The target is an ImmA/IrrE family metallo-endopeptidase from Candidatus Saccharibacteria, possibly a single domain of it.

Target sequence: MTKEDFKRIEQKASKVLSDNYIIEPFVNVFDIANGEGISIEYRKMPQGNTDVSGFFDSTTRTIYVNVDNSIARRTYTVAHELGHYFLEHKPDEYGLYRRNNSYDEIKEQKEKEADCFAANLLMPENMIRKELREYPFLKSSIQLLADRFGVSPSAMAYRLMNLRIIKR

Starting minibinder sequence: NEPAYYFKYDDDDKATRVTSDGETVAVPKLEDGESVTVTLAGRNLEFYKEGDQNFVLIFDEDGELWQLLLLP

The predicted pose of the binder on its target:
């Protein structure tokens, strides 16, 4: 992804937050989906597809989420699929890769864009920096910081590293 | 003057020990979803296992998170 791609996607996530009047964590992506007329369905994935986290079906306007995933993983999955929706990705550009990860490496530009969108939607840089200023104790606990944003410790740690708040 | 952390690995590429500033501790063995904090050379290291991801968060002497280390 280019610098222009990162900025475009960041700006798109920021507009979604602004349009939904979201200025504080956590970002309720389920409410965002509902506001777009998108349903969220929790399904046990068929045998042979147990490693699929979810997908968006534009025909039914439904995000299907693997019920066996943790709440934080489900949250990230919804944000990722909303990325495909808000970035206007076509269904044949991304859905099939999510179904067969033993077959392909998922390295397509559209999947990277959706991940970038999810990170910016769930963990906006300005919200993270504001929370750390307002609540200095969050600097001492990745678990508390991640819980405040409704994400996993690993997702938050990667985000902090990418924002250069902590080092690699 | 950043501290260095040196990991020892077994034949399966699993980290077994970590050394910093002449002190050595065992790397905790974790199941999915677990985390454990150990102290090494006056700093807290929080070890995490999330699925296939293994990582360590390092806290400075003031107890603030300052570094992420990824493990195989």
């Amino acid at each position: 992804m280019t610098k222009e791609d990162f900025k475009r996607i960041e700006q798109k996530a920021s507009k979604v937050l602004s349009d939904n009047y979201i200025i504080e964590p956590f970002v309720n992506v389920f409410d965002i989906a509902n506001g777009e007329g998108i349903s969220i369905e929790y399904r046990k994935m068929p045998q042979g597809n147990t490693d699929v986290s979810g997908f968006f079906d534009s025909t039914t306007r439904t995000i299907y989420v693997n019920v066996d995933n943790s709440i934080a993983r489900r949250t990230y999955t919804v944000a990722h699929e909303l990325g495909h929706y808000f970035l206007e990705h076509k269904p044949d550009e991304y859905g099939l890769y999510r179904r067969n990860n033993s077959y392909d490496e998922i390295k397509e530009q559209k999947e990277k864009e959706a991940d970038c969108f999810a990170a910016n939607l769930l963990m906006p840089e300005n919200m993270i920096r504001k929370e750390l200023r307002e609540y200095p104790f969050l600097k001492s606990s990745i678990q508390l910081l991640a819980d405040r944003f409704g994400v996993s410790p690993s997702a938050m740690a990667y985000r902090l590293m990418n924002l250069r708040i902590i080092k690699r | 003057n950043e501290p260095a952390y040196y990991f020892k690995y077994d034949d399966d590429d699993k980290a077994t020990r970590v050394t910093s500033d002449g002190e050595t501790v065992a790397v905790p063995k974790l199941e999915d979803g677990e985390s454990v904090t150990v102290t090494l050379a006056g700093r807290n290291l929080e070890f995490y296992k999330e699925g296939d991801q293994n990582f360590v968060l390092i806290f400075d002497e003031d107890g603030e998170l300052w570094q992420l280390l990824l493990l195989p």

All structures and binding outcomes here are computed predictions, and none has been measured.

In round 1, what comes of changing the binder's glutamate 46 to aspartate?

Prediction: It underperforms the starting design in silico, so the start remains the incumbent, the best design so far. Glu46 grazes the target's Ile142, whereas the shorter aspartate makes no stable contact. The binder's Gln53 also loses its hydrogen bond to target Ser154.

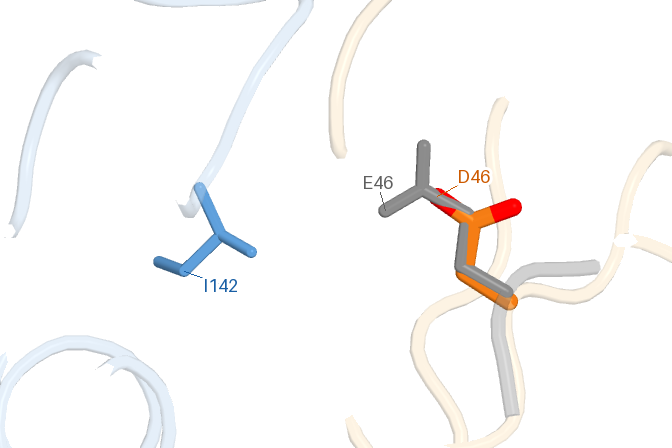
Glutamate 46 to aspartate near target Ile142, with the old side chain gray, the new one orange and target residues blue. Dashes in these pictures mark polar contacts in a single prediction; only those that persist from model to model count as bonds in the text.

What does round 2's replacement, glutamate 50 to proline, do?

Prediction: Predicted affinity is far lower, and the binder cannot be placed reliably. Glu50 lies against the target's Pro153 and hydrogen-bonds to Ser154. Proline cannot offer that polar bonding and may also distort the binder's strand.

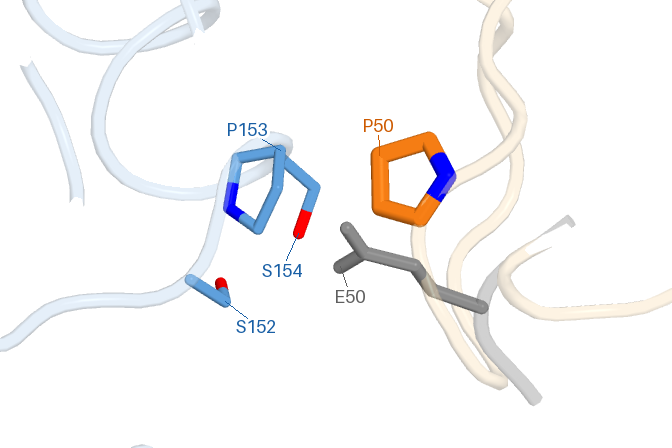
Glutamate 50 to proline, overlaid on the earlier pose beside target Ser152, Pro153 and Ser154.

How does glutamine 67 to arginine fare in round 3?

Prediction: It outperforms the incumbent in silico and takes its place. Both side chains rest against the target's Lys167 and Arg168 and hydrogen-bond to the Arg168 backbone, so the contacts leave the gain unexplained.

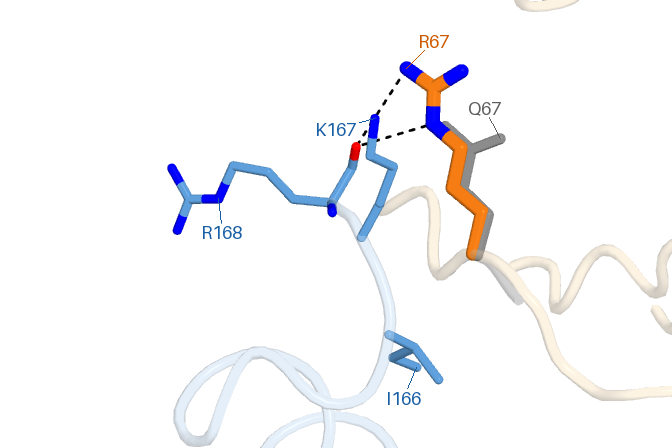
Glutamine 67 to arginine with target Ile166, Lys167 and Arg168.

Round 4 combines glutamate 2 to leucine, phenylalanine 55 to leucine and leucine 69 to glutamate. What follows?

Prediction: The variant underperforms badly in silico, with no trustworthy binding arrangement. In the incumbent, Glu2 forms a salt bridge with target Lys167, Phe55 meets target Ser154, and Leu69 brushes target Arg168. Losing the charge pair may matter, but the replacements cannot be judged separately.

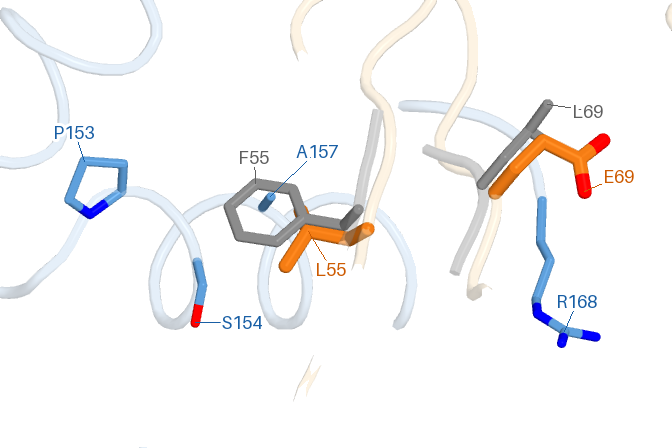
Phenylalanine 55 to leucine and leucine 69 to glutamate, with target Pro153, Ser154, Ala157 and Arg168.

What about glutamate 2 to glutamine, arginine 67 to lysine and leucine 68 to tyrosine in round 5?

Prediction: Predicted affinity is much lower, and the complex is uncertain. Glutamine cannot keep the salt bridge to target Lys167, and lysine may miss Arg67's bond to the target backbone. Tyrosine may crowd the target's Ala157, Tyr158 and Met161, where Leu68 sits. Any of these could contribute.

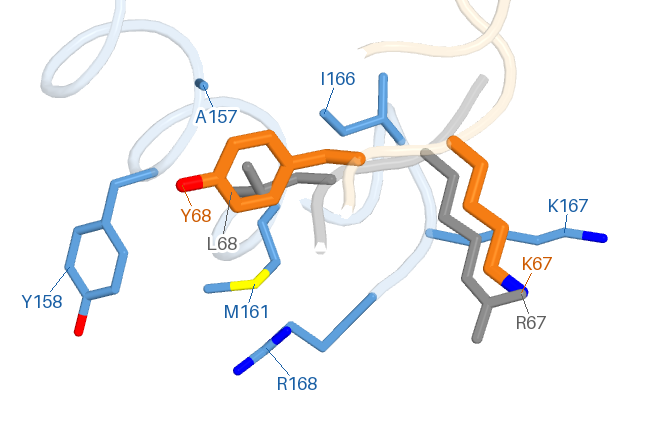
Leucine 68 to tyrosine and arginine 67 to lysine, with target Ala157, Tyr158, Met161, Lys167 and Arg168.

In round 6, what is the effect of leucine 68 to asparagine alone?

Prediction: It underperforms by a wide margin in silico and finds no dependable placement. Leu68 covers the target's Ala157, Tyr158 and Met161 while its backbone pairs with Lys167. Asparagine is similar in size but polar, suggesting that this patch needs a hydrophobic partner.

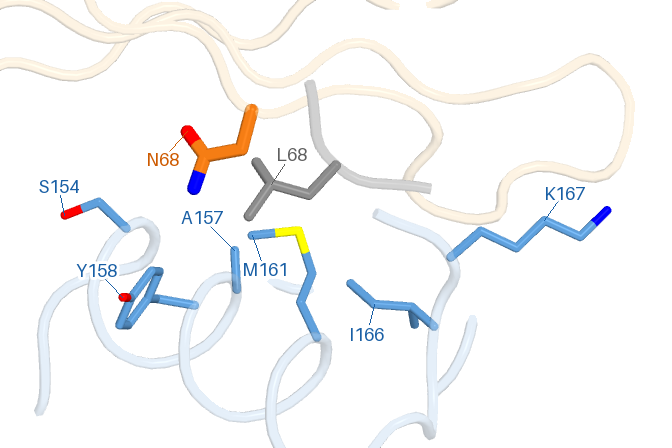
Leucine 68 to asparagine with target Ala157, Tyr158, Met161 and Lys167.

Round 7 brings leucine 57 to phenylalanine, tryptophan 66 to glutamate and leucine 70 to lysine. How does it compare?

Prediction: Predicted affinity is higher, and all three replacements carry forward. Leu57 reaches only target Ile142, while the larger Phe57 also covers Pro153 and Ala157. Glu66 keeps the backbone pairing with target Lys167 and adds a salt bridge to it. Lys70 skims target Tyr158, where Leu70 had no lasting contact. Elsewhere, binder Glu46 gains a hydrogen bond to target Gln143, while binder Tyr48 and Glu50 shed some contacts. Wider nonpolar coverage and charge pairing are both plausible causes.

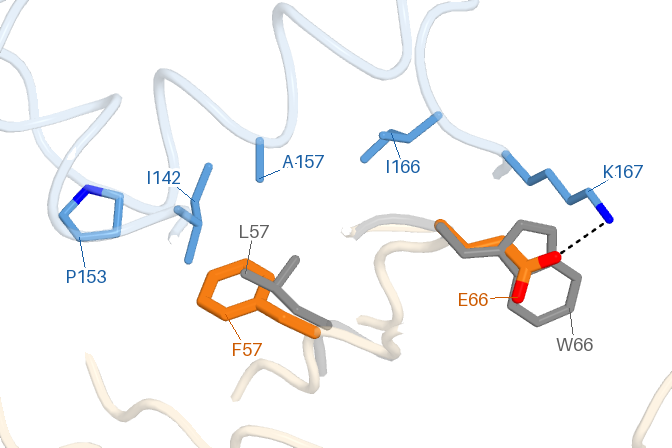
Leucine 57 to phenylalanine and tryptophan 66 to glutamate, with target Ile142, Pro153, Ala157 and Lys167.

What happens with glutamate 46 to glutamine in round 8?

Prediction: It underperforms the incumbent in silico. Either residue hydrogen-bonds to the target's Gln143. The negative charge is gone, but the contacts show no reason for the decline.

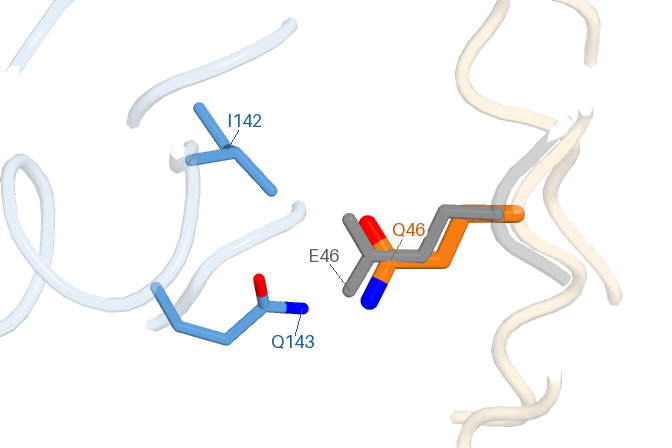
Glutamate 46 to glutamine with target Ile142 and Gln143.

Where do tyrosine 48 to valine, glutamate 50 to histidine and arginine 67 to glutamine lead in round 9?

Prediction: Predicted affinity is far lower, with no reliable model of the complex. Valine may fall short of target Pro153, which Tyr48 touches, and histidine may not reproduce Glu50's bond to target Ser154. Gln67 also reverses round 3's gain. The share of each is unknown.

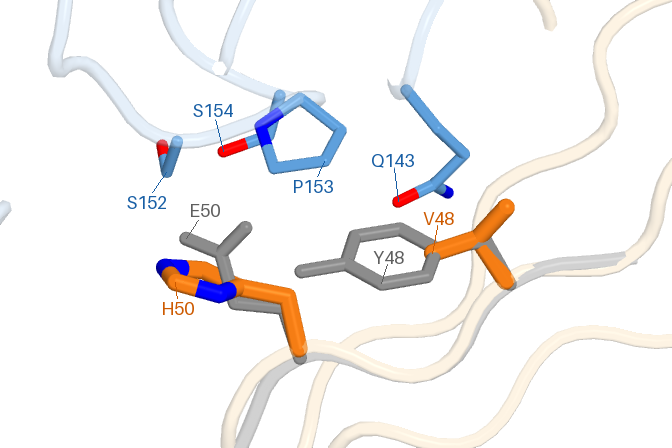
Glutamate 50 to histidine and tyrosine 48 to valine, overlaid on the earlier pose near target Gln143, Pro153 and Ser154.

Round 10 takes aspartate 21 to glutamate, glutamate 50 to aspartate and leucine 68 to isoleucine. What results?

Prediction: Predicted affinity is essentially unchanged, and the incumbent stays. Position 21 has no regular target contact either way, and Asp50 keeps the hydrogen bond to target Ser154. Ile68 holds target Ala157 but trades Tyr158 for Leu160, Met161 and Ile166. Other contacts come and go, so these conservative replacements may be tolerated or may offset one another.

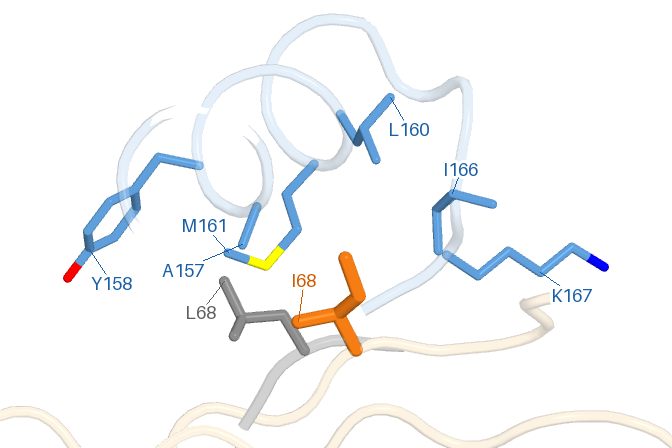
Leucine 68 to isoleucine with target Ala157, Tyr158, Leu160, Met161 and Ile166.

How do glutamate 46 to glutamine, phenylalanine 59 to tyrosine and leucine 68 to methionine perform in round 11?

Prediction: Together they outperform the incumbent in silico and are all kept. Tyr59 still meets target Ser140 and adds a hydrogen bond to the Ile142 backbone. Flexible Met68 reaches target Met161 as well as Ala157 and Tyr158, though Leu68's backbone pairing with Lys167 disappears. Gln46 loses the bond to target Gln143 and only grazes Ile142. Since Gln46 alone was unfavorable, the gain probably comes from position 59, 68 or both.

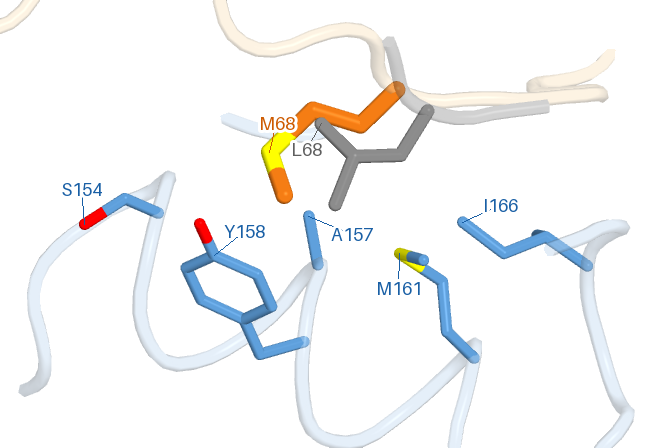
Leucine 68 to methionine with target Ala157, Tyr158 and Met161.

In round 12, what does phenylalanine 57 to tyrosine change?

Prediction: Predicted affinity is lower. Tyr57 keeps the contacts with target Ile142, Pro153 and Ala157 and adds a hydrogen bond to the Ser154 backbone. Binder Glu50 and Tyr59 gain contacts too, but Met68 loses target Met161. Burying a hydroxyl may cost more than the new bond repays.

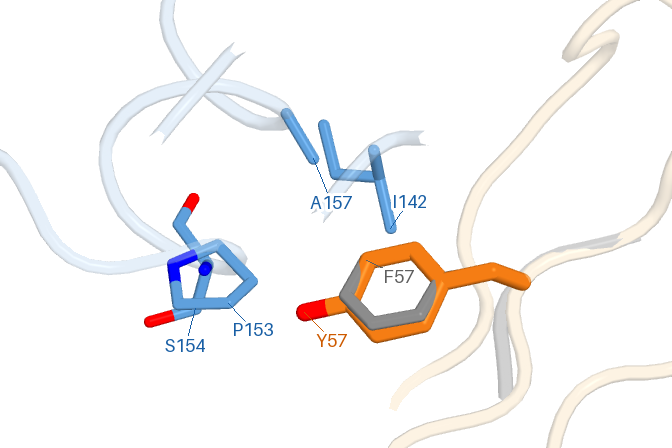
Phenylalanine 57 to tyrosine with target Ile142, Pro153, Ser154 and Ala157.

Round 13 joins phenylalanine 55 to leucine, tyrosine 59 to phenylalanine and glutamate 64 to glutamine. What is the outcome?

Prediction: This set underperforms in silico. Leu55 keeps target Ser154 but loses Tyr158, and Phe59 lacks the hydroxyl that bonds to the target's Ile142 backbone. Gln64 still touches target Lys139, now without an opposite charge. Binder Phe57 and Met68 also lose contacts, so several small losses may add up.

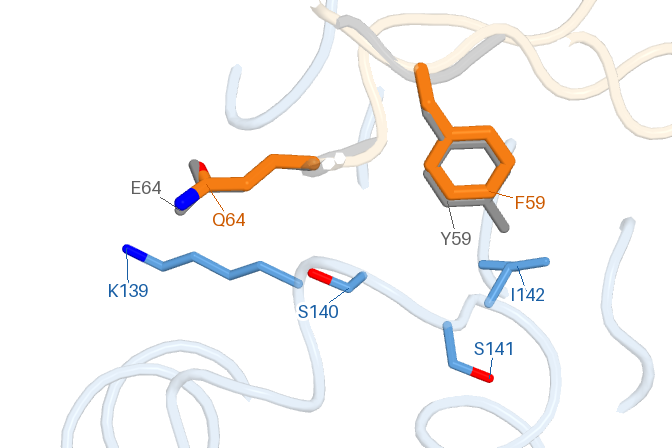
Tyrosine 59 to phenylalanine and glutamate 64 to glutamine, with target Lys139, Ser140 and Ile142.

What do tyrosine 48 to serine, glutamate 50 to aspartate and phenylalanine 57 to isoleucine yield in round 14?

Prediction: Predicted affinity is much lower. Ser48 lets go of target Pro153, and Ile57 keeps Ile142 but loses Pro153 and Ala157. Asp50 preserves the hydrogen bonds to target Ser152 and Ser154, which points to the missing aromatic rings as the likelier cause.

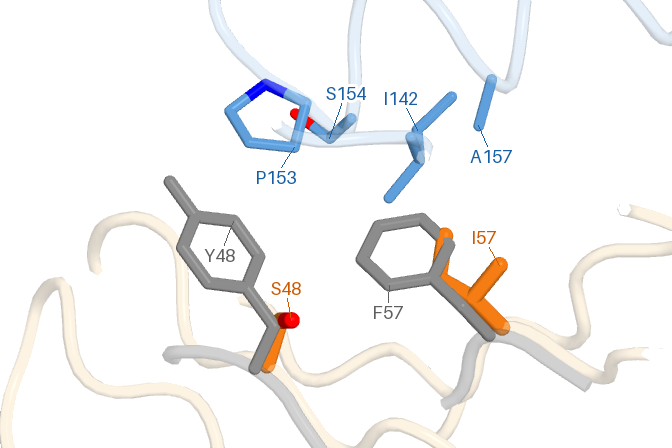
Phenylalanine 57 to isoleucine and tyrosine 48 to serine, with target Ile142, Pro153 and Ala157.

For round 15, how do glutamate 2 to asparagine, phenylalanine 57 to leucine and glycine 63 to tyrosine fare?

Prediction: The variant underperforms heavily in silico. Asn2 gives up the salt bridge to target Lys167, and Leu57 retreats from target Pro153 and Ala157, keeping only Ile142. Tyr63 retains glycine's backbone bond to target Ser140. The lost contacts offer a likely explanation, though none is tested alone.

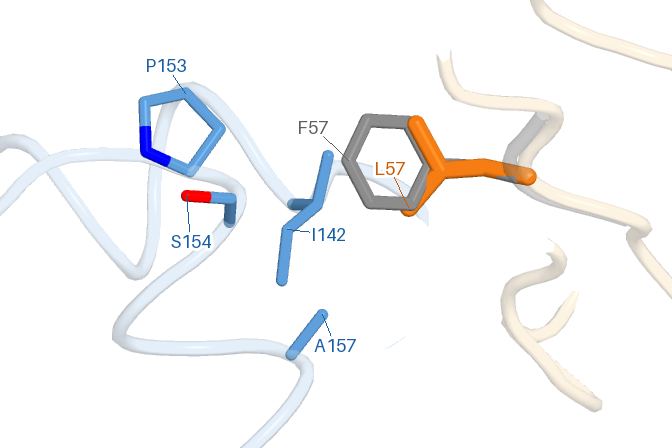
Phenylalanine 57 to leucine with target Ile142, Pro153 and Ala157.

What follows from glutamate 50 to tyrosine, glycine 63 to serine and arginine 67 to aspartate in round 16?

Prediction: Predicted affinity is far lower, and the binder's position is unresolved. A bulky ring may not fit where Glu50 bonds to target Ser152 and Ser154, and serine may strain the loop where Gly63 bonds to target Ser140. Asp67 would remove the like-charge pairing of Arg67 with target Lys167, but any benefit fails to rescue the set.

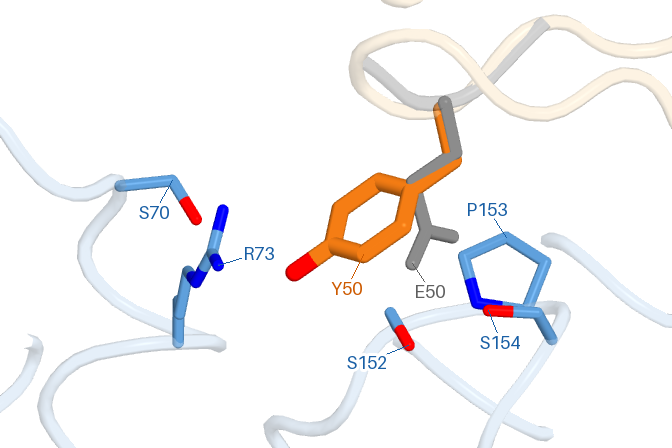
Glutamate 50 to tyrosine with target Ser70, Arg73, Ser152 and Ser154.

Round 17 makes glutamine 46 to aspartate, phenylalanine 57 to tryptophan and methionine 68 to isoleucine. How does it do?

Prediction: It underperforms severely in silico, leaving no credible bound arrangement. Gln46 only brushes target Ile142, and Met68 covers target Ala157, Tyr158 and Met161. Earlier, Asp46 was unfavorable and Ile68 appeared tolerable. Tryptophan may overfill Phe57's place among target Ile142, Pro153 and Ala157, but this is not isolated.

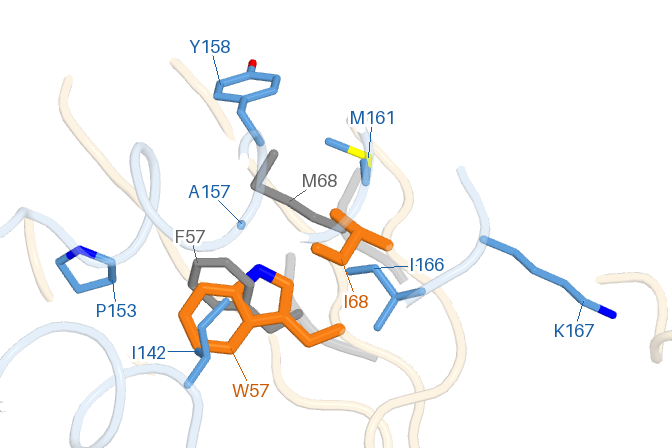
Methionine 68 to isoleucine and phenylalanine 57 to tryptophan, with target Ile142, Pro153, Ala157, Tyr158 and Met161.

The best design overall comes from round 11 and far outperforms the start in silico, with a confidently modelled interface. It carries Gln46, Phe57, Tyr59, Glu66, Arg67, Met68 and Lys70.

Final sequence: NEPAYYFKYDDDDKATRVTSDGETVAVPKLEDGESVTVTLAGRNLQFYKEGDQNFVFIYDEDGELERMLKLP

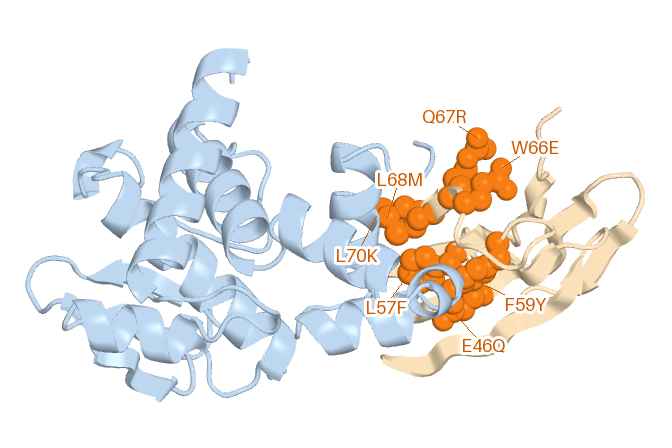
The final complex, with the target pale blue, the binder pale orange and side chains that differ from the start as orange spheres.

The predictions favor a binder that covers the target's Ile142, Pro153, Ala157, Tyr158 and Met161 with well-fitted nonpolar groups. That means phenylalanine at binder position 57, a hydrophobic residue such as methionine at 68, and aromatic rings at 48 and 55.

Around this core, they favor an acidic residue at 50 for target Ser152 and Ser154, tyrosine at 59 for the Ile142 backbone, and glutamates at 2 and 66 for Lys167. Arginine is preferred at 67, for unclear reasons. The backbone of binder Gly63, Leu65 and Glu66 bonds to target Ser140, Lys139 and Lys167, respectively.

The clearest replacements to avoid are proline at 50, asparagine at 68, tyrosine at 57 and aspartate at 46. Shrinking the aromatic residues, enlarging 57, putting a ring at 50 or removing the charge at 2 also looks unfavorable, though that evidence comes only from combined replacements.